User: How can a small protein grip a surface that mixes hydrophobic side chains, charges and exposed backbone, when every polar group it buries must give up water? My target is phosphoribosyl-AMP cyclohydrolase from Brucella suis biovar 1, and I have a 66-residue minibinder.

Target: MSIFPAQPSDKKAVEEGAAFMPRFDASGLITAIVTDARDGELLMVAHMNEEALRLTLETGIAHYWSRSRKTLWKKGETSGNLQSVVELRTDCDQDALWLKVHVAGDGPTCHTGRRSCFYRQVVSSGGKVALTMVSDHDQ

Starting binder: GLSEAQKDRRLVEGWLQAYYDYRKNGRAALAPLREILRRMEARPSDSEFFLFPVARVEQVVAAAEQ

In silico complex, binder last:
Amino acid sequence: MSIFPAQPSDKKAVEEGAAFMPRFDASGLITAIVTDARDGELLMVAHMNEEALRLTLETGIAHYWSRSRKTLWKKGETSGNLQSVVELRTDCDQDALWLKVHVAGDGPTCHTGRRSCFYRQVVSSGGKVALTMVSDHDQ
Amino acid sequence: GLSEAQKDRRLVEGWLQAYYDYRKNGRAALAPLREILRRMEARPSDSEFFLFPVARVEQVVAAAEQ
């Protein structure tokens, strides 16, 4: 049973009201989009179960759920840098979250040592799709 | 010595650990929460990034003392 209120059928209550009614998917997860509060850099995308979201709200420190590691939260696990939540927003349907964070110690977010997990560009050329490194991370 | 960012990192890590200890042990673990709050308030920082954790820590301590 969720500790958050269930969404009513009234879409205006969800889209225009003041009640926080996060919608978890069939696996009990909600998407979390994480940006650096300093400059808006997109750092990572992760997921929260209900407990992760509750702990995030209670502590001001981002908690996530990782199926592969079977852990309650993901804090840039290899880097060890916790994320202090400066601001938390939800989208119109309340089925995604936007965390504006400060990464403690000004360290990297990604376990690869990079500031952002989005360090490769998808490129399409000549009927082939491939990845290329973003230049400021791979020289 | 530690940079200001490294001091902030250790303080945030300490907060999370103290919070978990308080959730597990209740009022017996209240003193570490108070100490973390004291250290946060003593930071000579104009960093807005700590405003959210400090306010949250204050709320937790206040609720725990009731």

Advisor: It needs to match the shape while replacing that water with suitable partners. The structures and binding effects that follow, however plausible, are computed and not measured.

User: I start with Q17D and F52N. The binder's Q17 has no steady partner, while F52, in helix 3, rests on target G60 and V85. Does predicted binding go down?

Advisor: Yes, it drops, and no reliable pose emerges. Losing the aromatic packing may be responsible, but this step cannot separate the changes.

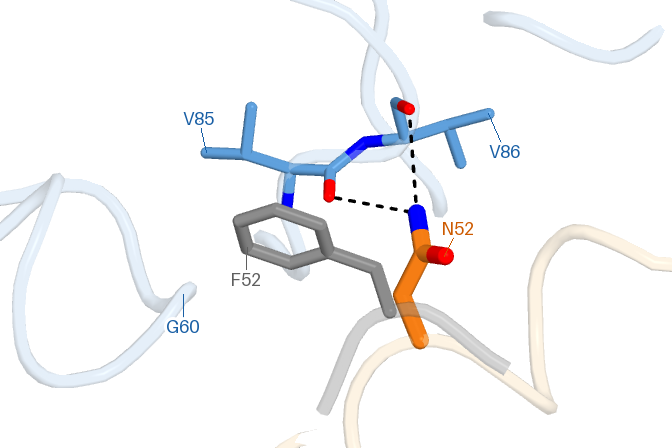
F52N near target G60, V85 and V86, with the old side chain gray, the new one orange and target residues blue. These views use one predicted model apiece and draw its polar contacts as dashes; a bond that most other predictions lack is treated as absent in the text.

User: Does the binder do better with R9Q, L16A, F49Y and R56H? On the target, R9 touches A104 and G105, L16 covers T59, I61 and L82, F49 meets H102, and R56 hydrogen-bonds to the L57 and E58 backbone.

Advisor: No, predicted binding is worse, with no convincing placement. Disturbing both contacting helices probably removes too much support.

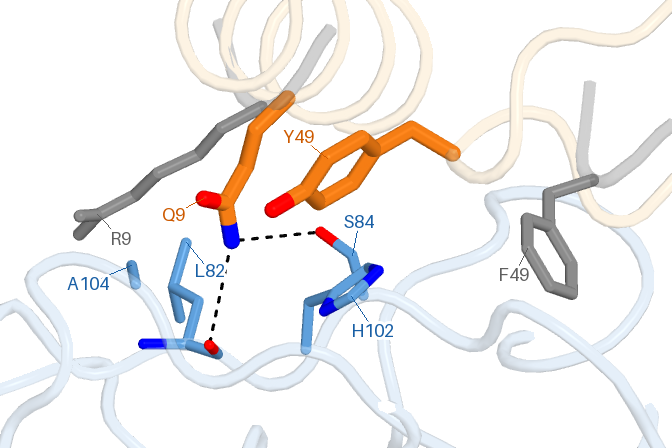
R9Q and F49Y with target L82, S84, H102 and A104.

User: Characterise the outcome of W15Y with F52N. Binder W15 hydrogen-bonds to the target's T59 backbone and lies against T59 and I61, while F52 covers G60 and V85.

Advisor: Impaired binding is predicted, and the pose is uncertain. F52N is a suspect, being shared with the first step.

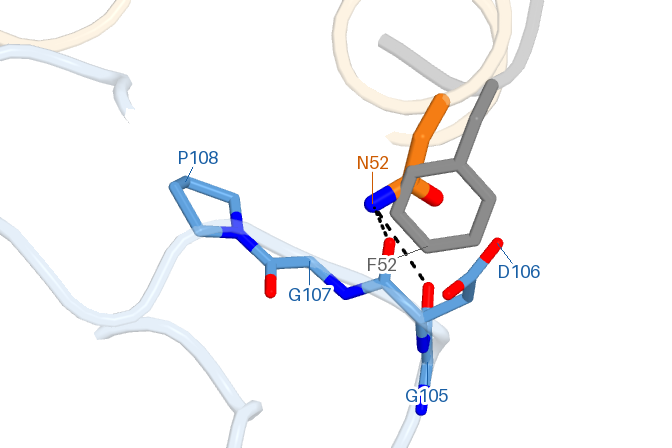
F52N with target G105, D106, G107 and P108.

User: Is W15Y with F52H, replacing those same two rings, expected to increase affinity?

Advisor: No; a decrease is expected, again without a dependable pose. Histidine apparently cannot rescue this pair, and the starting design remains the current lead.

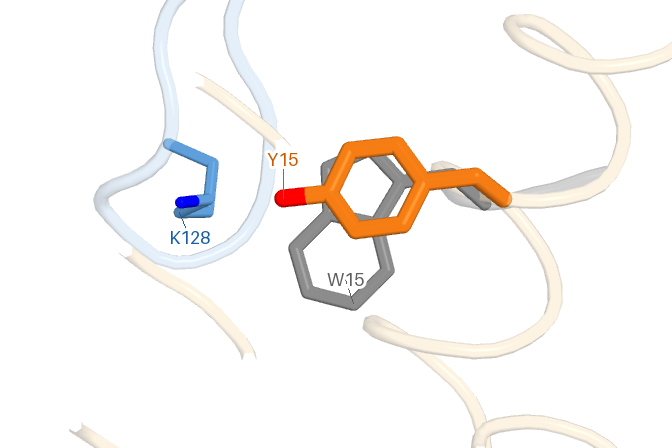
W15Y with target K128.

User: I wonder whether N25R, E41R, F52N and P53V make a weaker binder. N25 and E41 have no steady partners, F52 covers target G60 and V85, and P53 grazes S84.

Advisor: Not weaker; far stronger in the prediction, so this becomes the current lead. N52 hydrogen-bonds to target S84 and the V85 backbone and touches V86. In helix 1, E13 and R23 gain salt bridges to target K74 and E51, though contacts with G105 disappear.

An amide can both donate and accept hydrogen bonds, which suits an exposed strand. Since F52N fares poorly in the earlier combinations, it may need the neighbouring proline replaced to position it, but no change is isolated here.

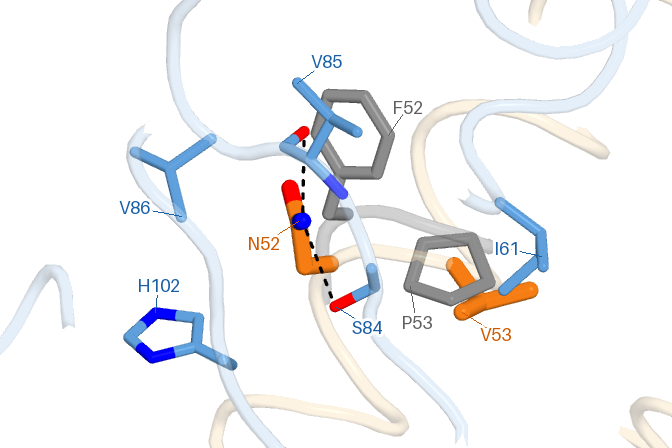
F52N and P53V with target I61, S84, V85, V86 and H102.

User: Binder F49 now nestles among target I61, L82 to S84 and H102 to A104, while N52 bonds to S84 and V85. If I introduce F49W and N52H, does binding go down?

Advisor: Yes, predicted binding drops sharply. W49 bonds to the target's L82 backbone but packs less extensively, and H52 keeps the V85 bond while losing S84. The larger rings probably fit these strands poorly.

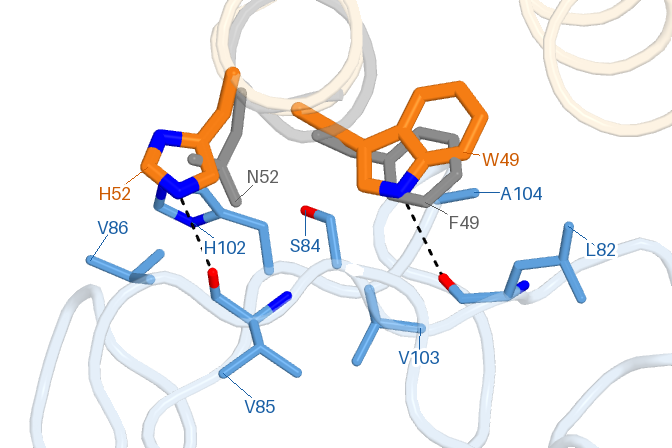
F49W and N52H with target L82, S84, V85 and H102.

User: Does it bind better with A18L, P44R, D46N and A63E? None of the old residues steadily touches the target.

Advisor: No, the prediction is about the same, so the current lead stays. The replacements find no steady partners either, which may explain the tolerance.

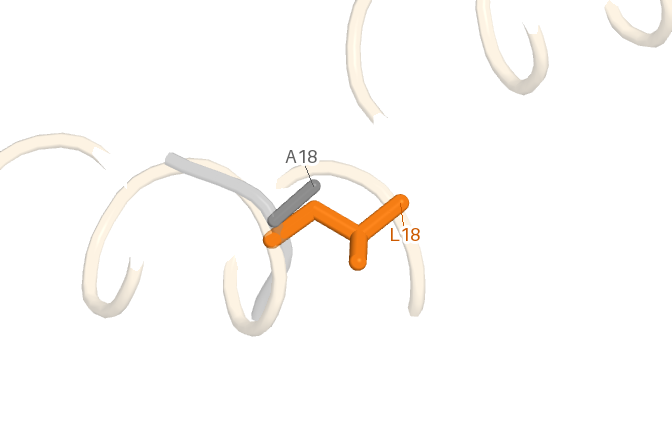
A18L, with no target residue close enough to draw.

User: Characterise Y19R with N52T. Binder Y19 hydrogen-bonds to target E58 and leans on E58 and T59, while N52 holds S84 and V85.

Advisor: Greatly impaired binding is predicted, with no trustworthy pose. Arginine may not reproduce the ring's packing, and threonine may be too short to replace the amide.

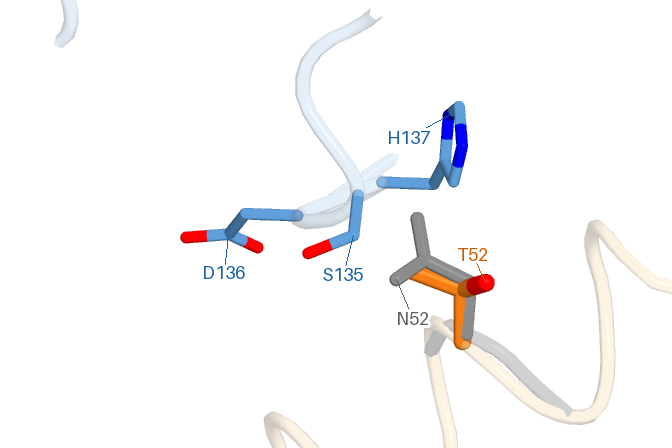
N52T with target S135, D136 and H137.

User: Are W15Y, Y20E and N52H expected to increase affinity? On the target, W15 bonds to the T59 backbone, Y20 touches L55 and bonds to H63, and N52 engages S84 and V85.

Advisor: No; a decrease is expected. Y15 preserves the backbone bond, E20 trades the tyrosine's contacts for a salt bridge to target R54, and H52 touches V86 and H102 without hydrogen bonding. The cost probably lies at binder position 20, 52 or both.

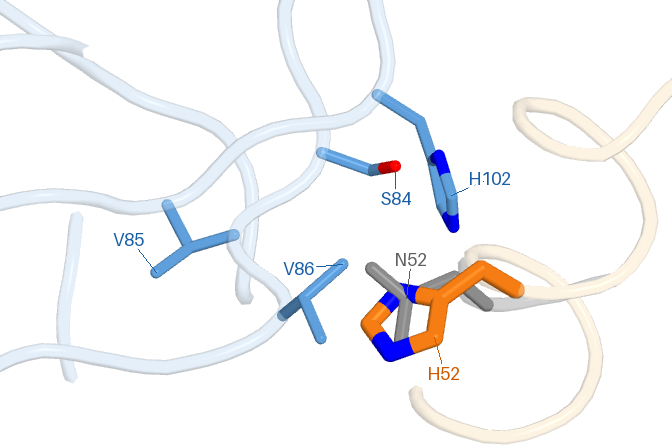
N52H with target S84, V85, V86 and H102.

User: Might W15Y, L16I, Y20L and E48D weaken it? W15 meets target T59, L16 touches T59, I61 and K74, Y20 meets L55 and H63, and E48 rests on H102.

Advisor: Not weaker, just equivalent as modelled, and the changes are not kept. Y15 retains target T59, I16 retains I61 and K74, and D48 retains H102. L20 only brushes L55, suggesting that the bond to H63 is dispensable here.

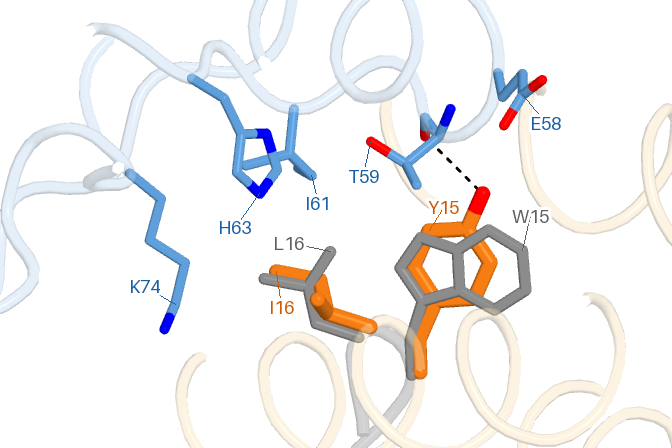
L16I and W15Y with target E58, T59, I61, H63 and K74.

User: If I introduce R9T, E13M, Y20Q and R56T, does binding go down? R9 and R56 bond to the target backbone at E77 and L57 respectively, E13 pairs with K74, and Y20 meets L55 and H63.

Advisor: Yes, it is predicted to drop steeply, with no settled pose. Threonine lacks arginine's reach, so losing the backbone bonds is a plausible cause.

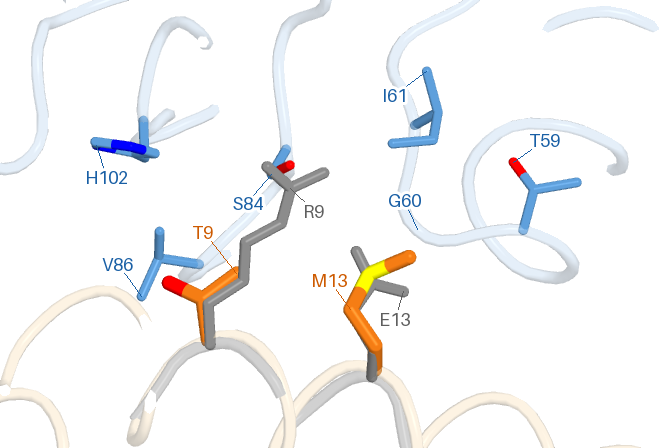
R9T and E13M with target T59, I61, S84 and H102.

User: Does it bind better with N52H, V60I and E65A? N52 bonds to target S84 and V85, V60 skims E58, and E65 has no steady partner.

Advisor: No, computed binding is far worse. H52 keeps the bond to target V85 but not to S84, I60 only grazes E58 and T59, and A65 stays unengaged. Binder W15 also loses its backbone bond. Every combination containing H52 has fared worse, which points to histidine without isolating it.

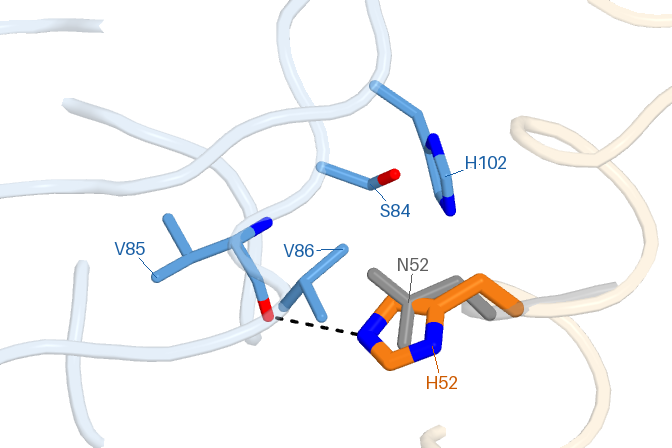
N52H beside target S84, V85, V86 and H102.

User: Characterise R9T, L16H, R23S and F49S. R9 bonds to target E77, L16 covers T59, I61 and K74, R23 pairs with E51 and E58, and F49 sits between L82 and H102.

Advisor: Severely impaired binding is predicted, and no credible pose remains. Removing hydrophobic packing and salt bridges together probably leaves too little grip.

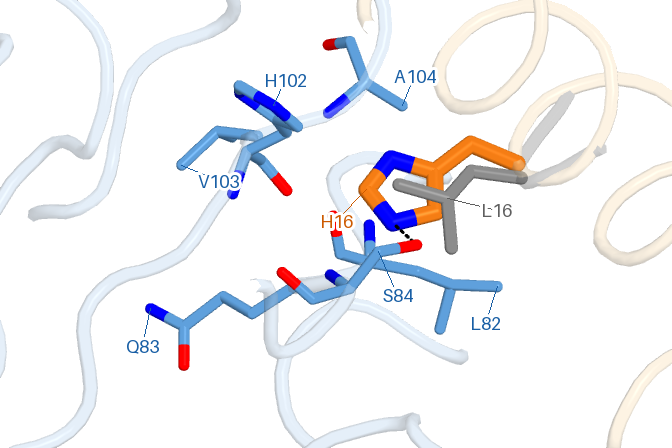
L16H with target L82, S84, H102 and A104.

User: Should I expect higher affinity from R9F, F49H and V60K? R9 touches target E77 and G80, F49 occupies the patch around L82 and H102, and V60 skims E58.

Advisor: No; a large decrease is expected, with the placement unresolved. The more polar histidine may suit that patch poorly, and phenylalanine's side chain cannot donate arginine's hydrogen bond.

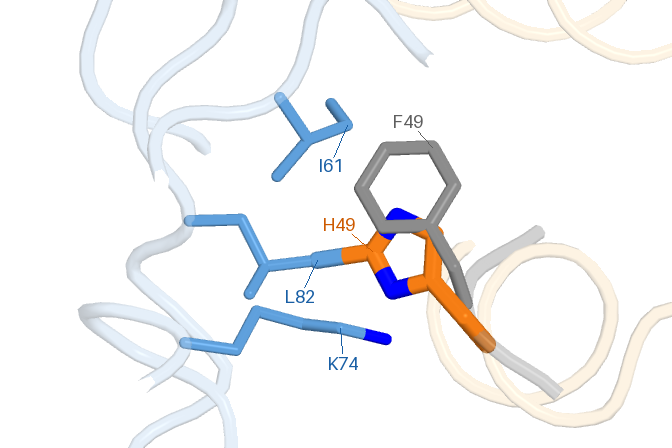
F49H with target I61, K74 and L82.

User: Could you tell me whether W15Y, K24R and D46N weaken the binder? W15 bonds to the target's T59 backbone, and the others lack steady contacts.

Advisor: Not weaker; slightly stronger by prediction, making this the current lead. Y15 keeps that bond, its hydroxyl presumably replacing the indole NH, while R24 and N46 remain unengaged. Binder R9 gains a bond to the target's G76 backbone, but that also appears in steps without improvement, so the cause is unclear.

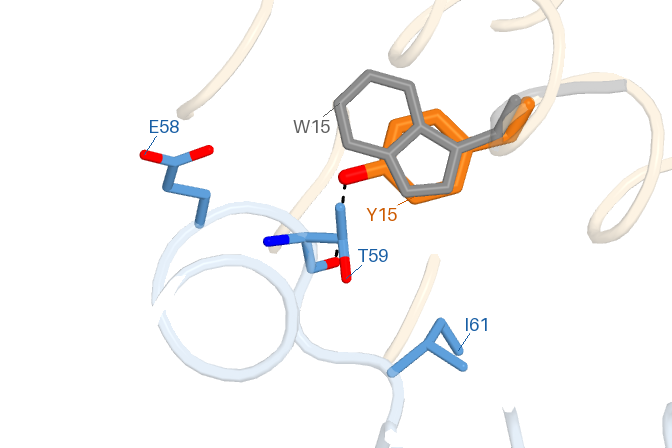
W15Y with target E58, T59 and I61.

User: So if I add D8E and Q17D, at helix 1 positions without steady target contacts, does binding go down?

Advisor: No, predicted binding goes up slightly, and both changes join the current lead. Neither new residue gains a steady partner, so the contacts do not explain it.

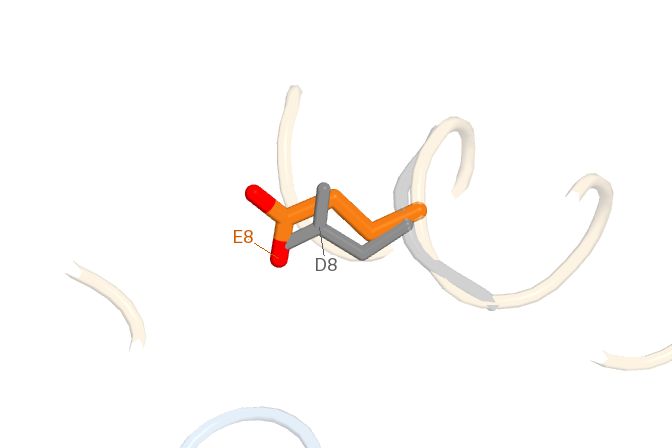
D8E, with no target residue near enough to show.

User: Does it bind better with R9S and Y19Q? R9 bonds to the target's G76 backbone, and Y19 bonds to E58 while lying against E58 and T59.

Advisor: No, far worse in the prediction, without a reliable pose. Serine probably cannot reach the target loop, and glutamine lacks tyrosine's flat packing surface. Either loss could matter.

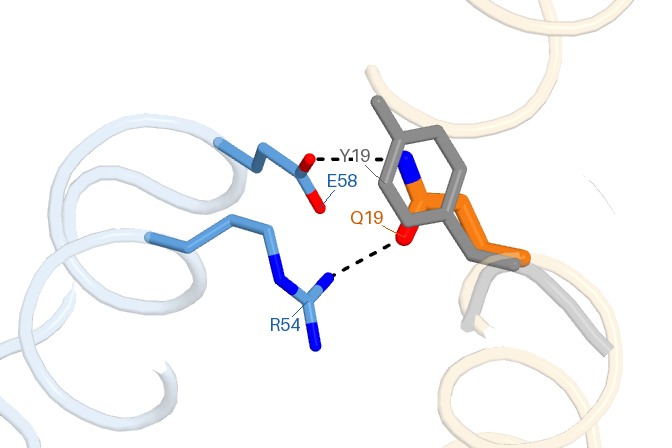
Y19Q with target R54 and E58.

User: Characterise E48H, V53Q and R56T. E48 touches target H102, V53 grazes I61 and S84, and R56 bonds to the L57 backbone while covering T59 and G60.

Advisor: Strongly impaired binding is predicted. H48 still touches target H102 and Q53 adds hydrogen bonds to S84 and the T59 backbone, but T56 loses the L57 bond and scarcely reaches the surface. Losing the arginine may outweigh the additions, or glutamine may crowd the interface.

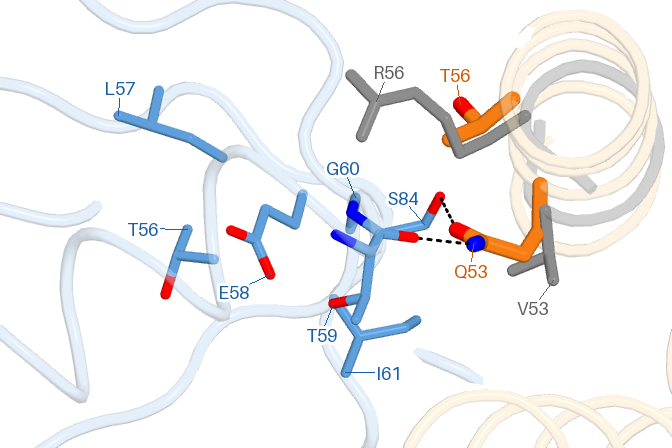
R56T and V53Q with target L57, T59, G60, I61 and S84.

User: Which design is best overall?

Advisor: The current lead, which is predicted to bind far better than the start. It carries N25R, E41R, F52N and P53V, then W15Y, K24R and D46N, then D8E and Q17D.

Final binder: GLSEAQKERRLVEGYLDAYYDYRRRGRAALAPLREILRRMRARPSNSEFFLNVVARVEQVVAAAEQ

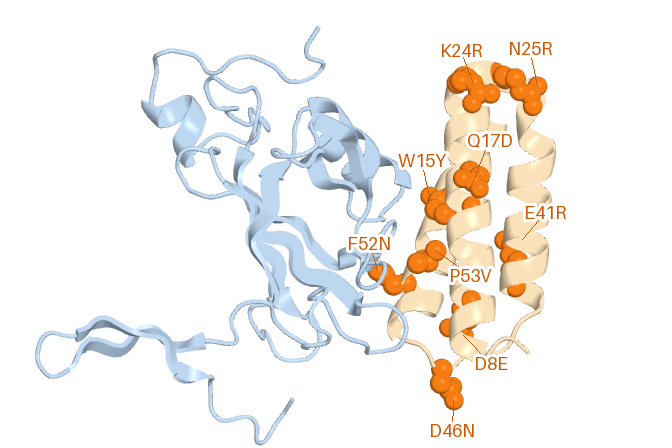
The final complex, with the target pale blue, the binder pale orange and side chains that differ from the start as orange spheres.

User: What does this target want from a binder?

Advisor: The predictions favor hydrophobic packing surrounded by hydrogen bonds to the target backbone. On binder helix 3, that means phenylalanine at 49 against target L82 and H102, a small amide at 52 for S84 and V85, perhaps helped by valine at 53, and a long arginine at 56 reaching L57.

On binder helix 1, they favor aliphatic residues at 12 and 16 over target I61, an aromatic hydrogen-bond donor at 15 for T59, and tyrosine at 19 for E58. Arginine at 9 reaches the target's G76 loop, and arginine at 23 complements E51 and E58. Binder position 20 tolerates leucine in the combination tried.

They disfavor histidine or threonine at 52, replacing F49 or Y19, and shortening the contacting arginines, although each warning rests on changes made in groups.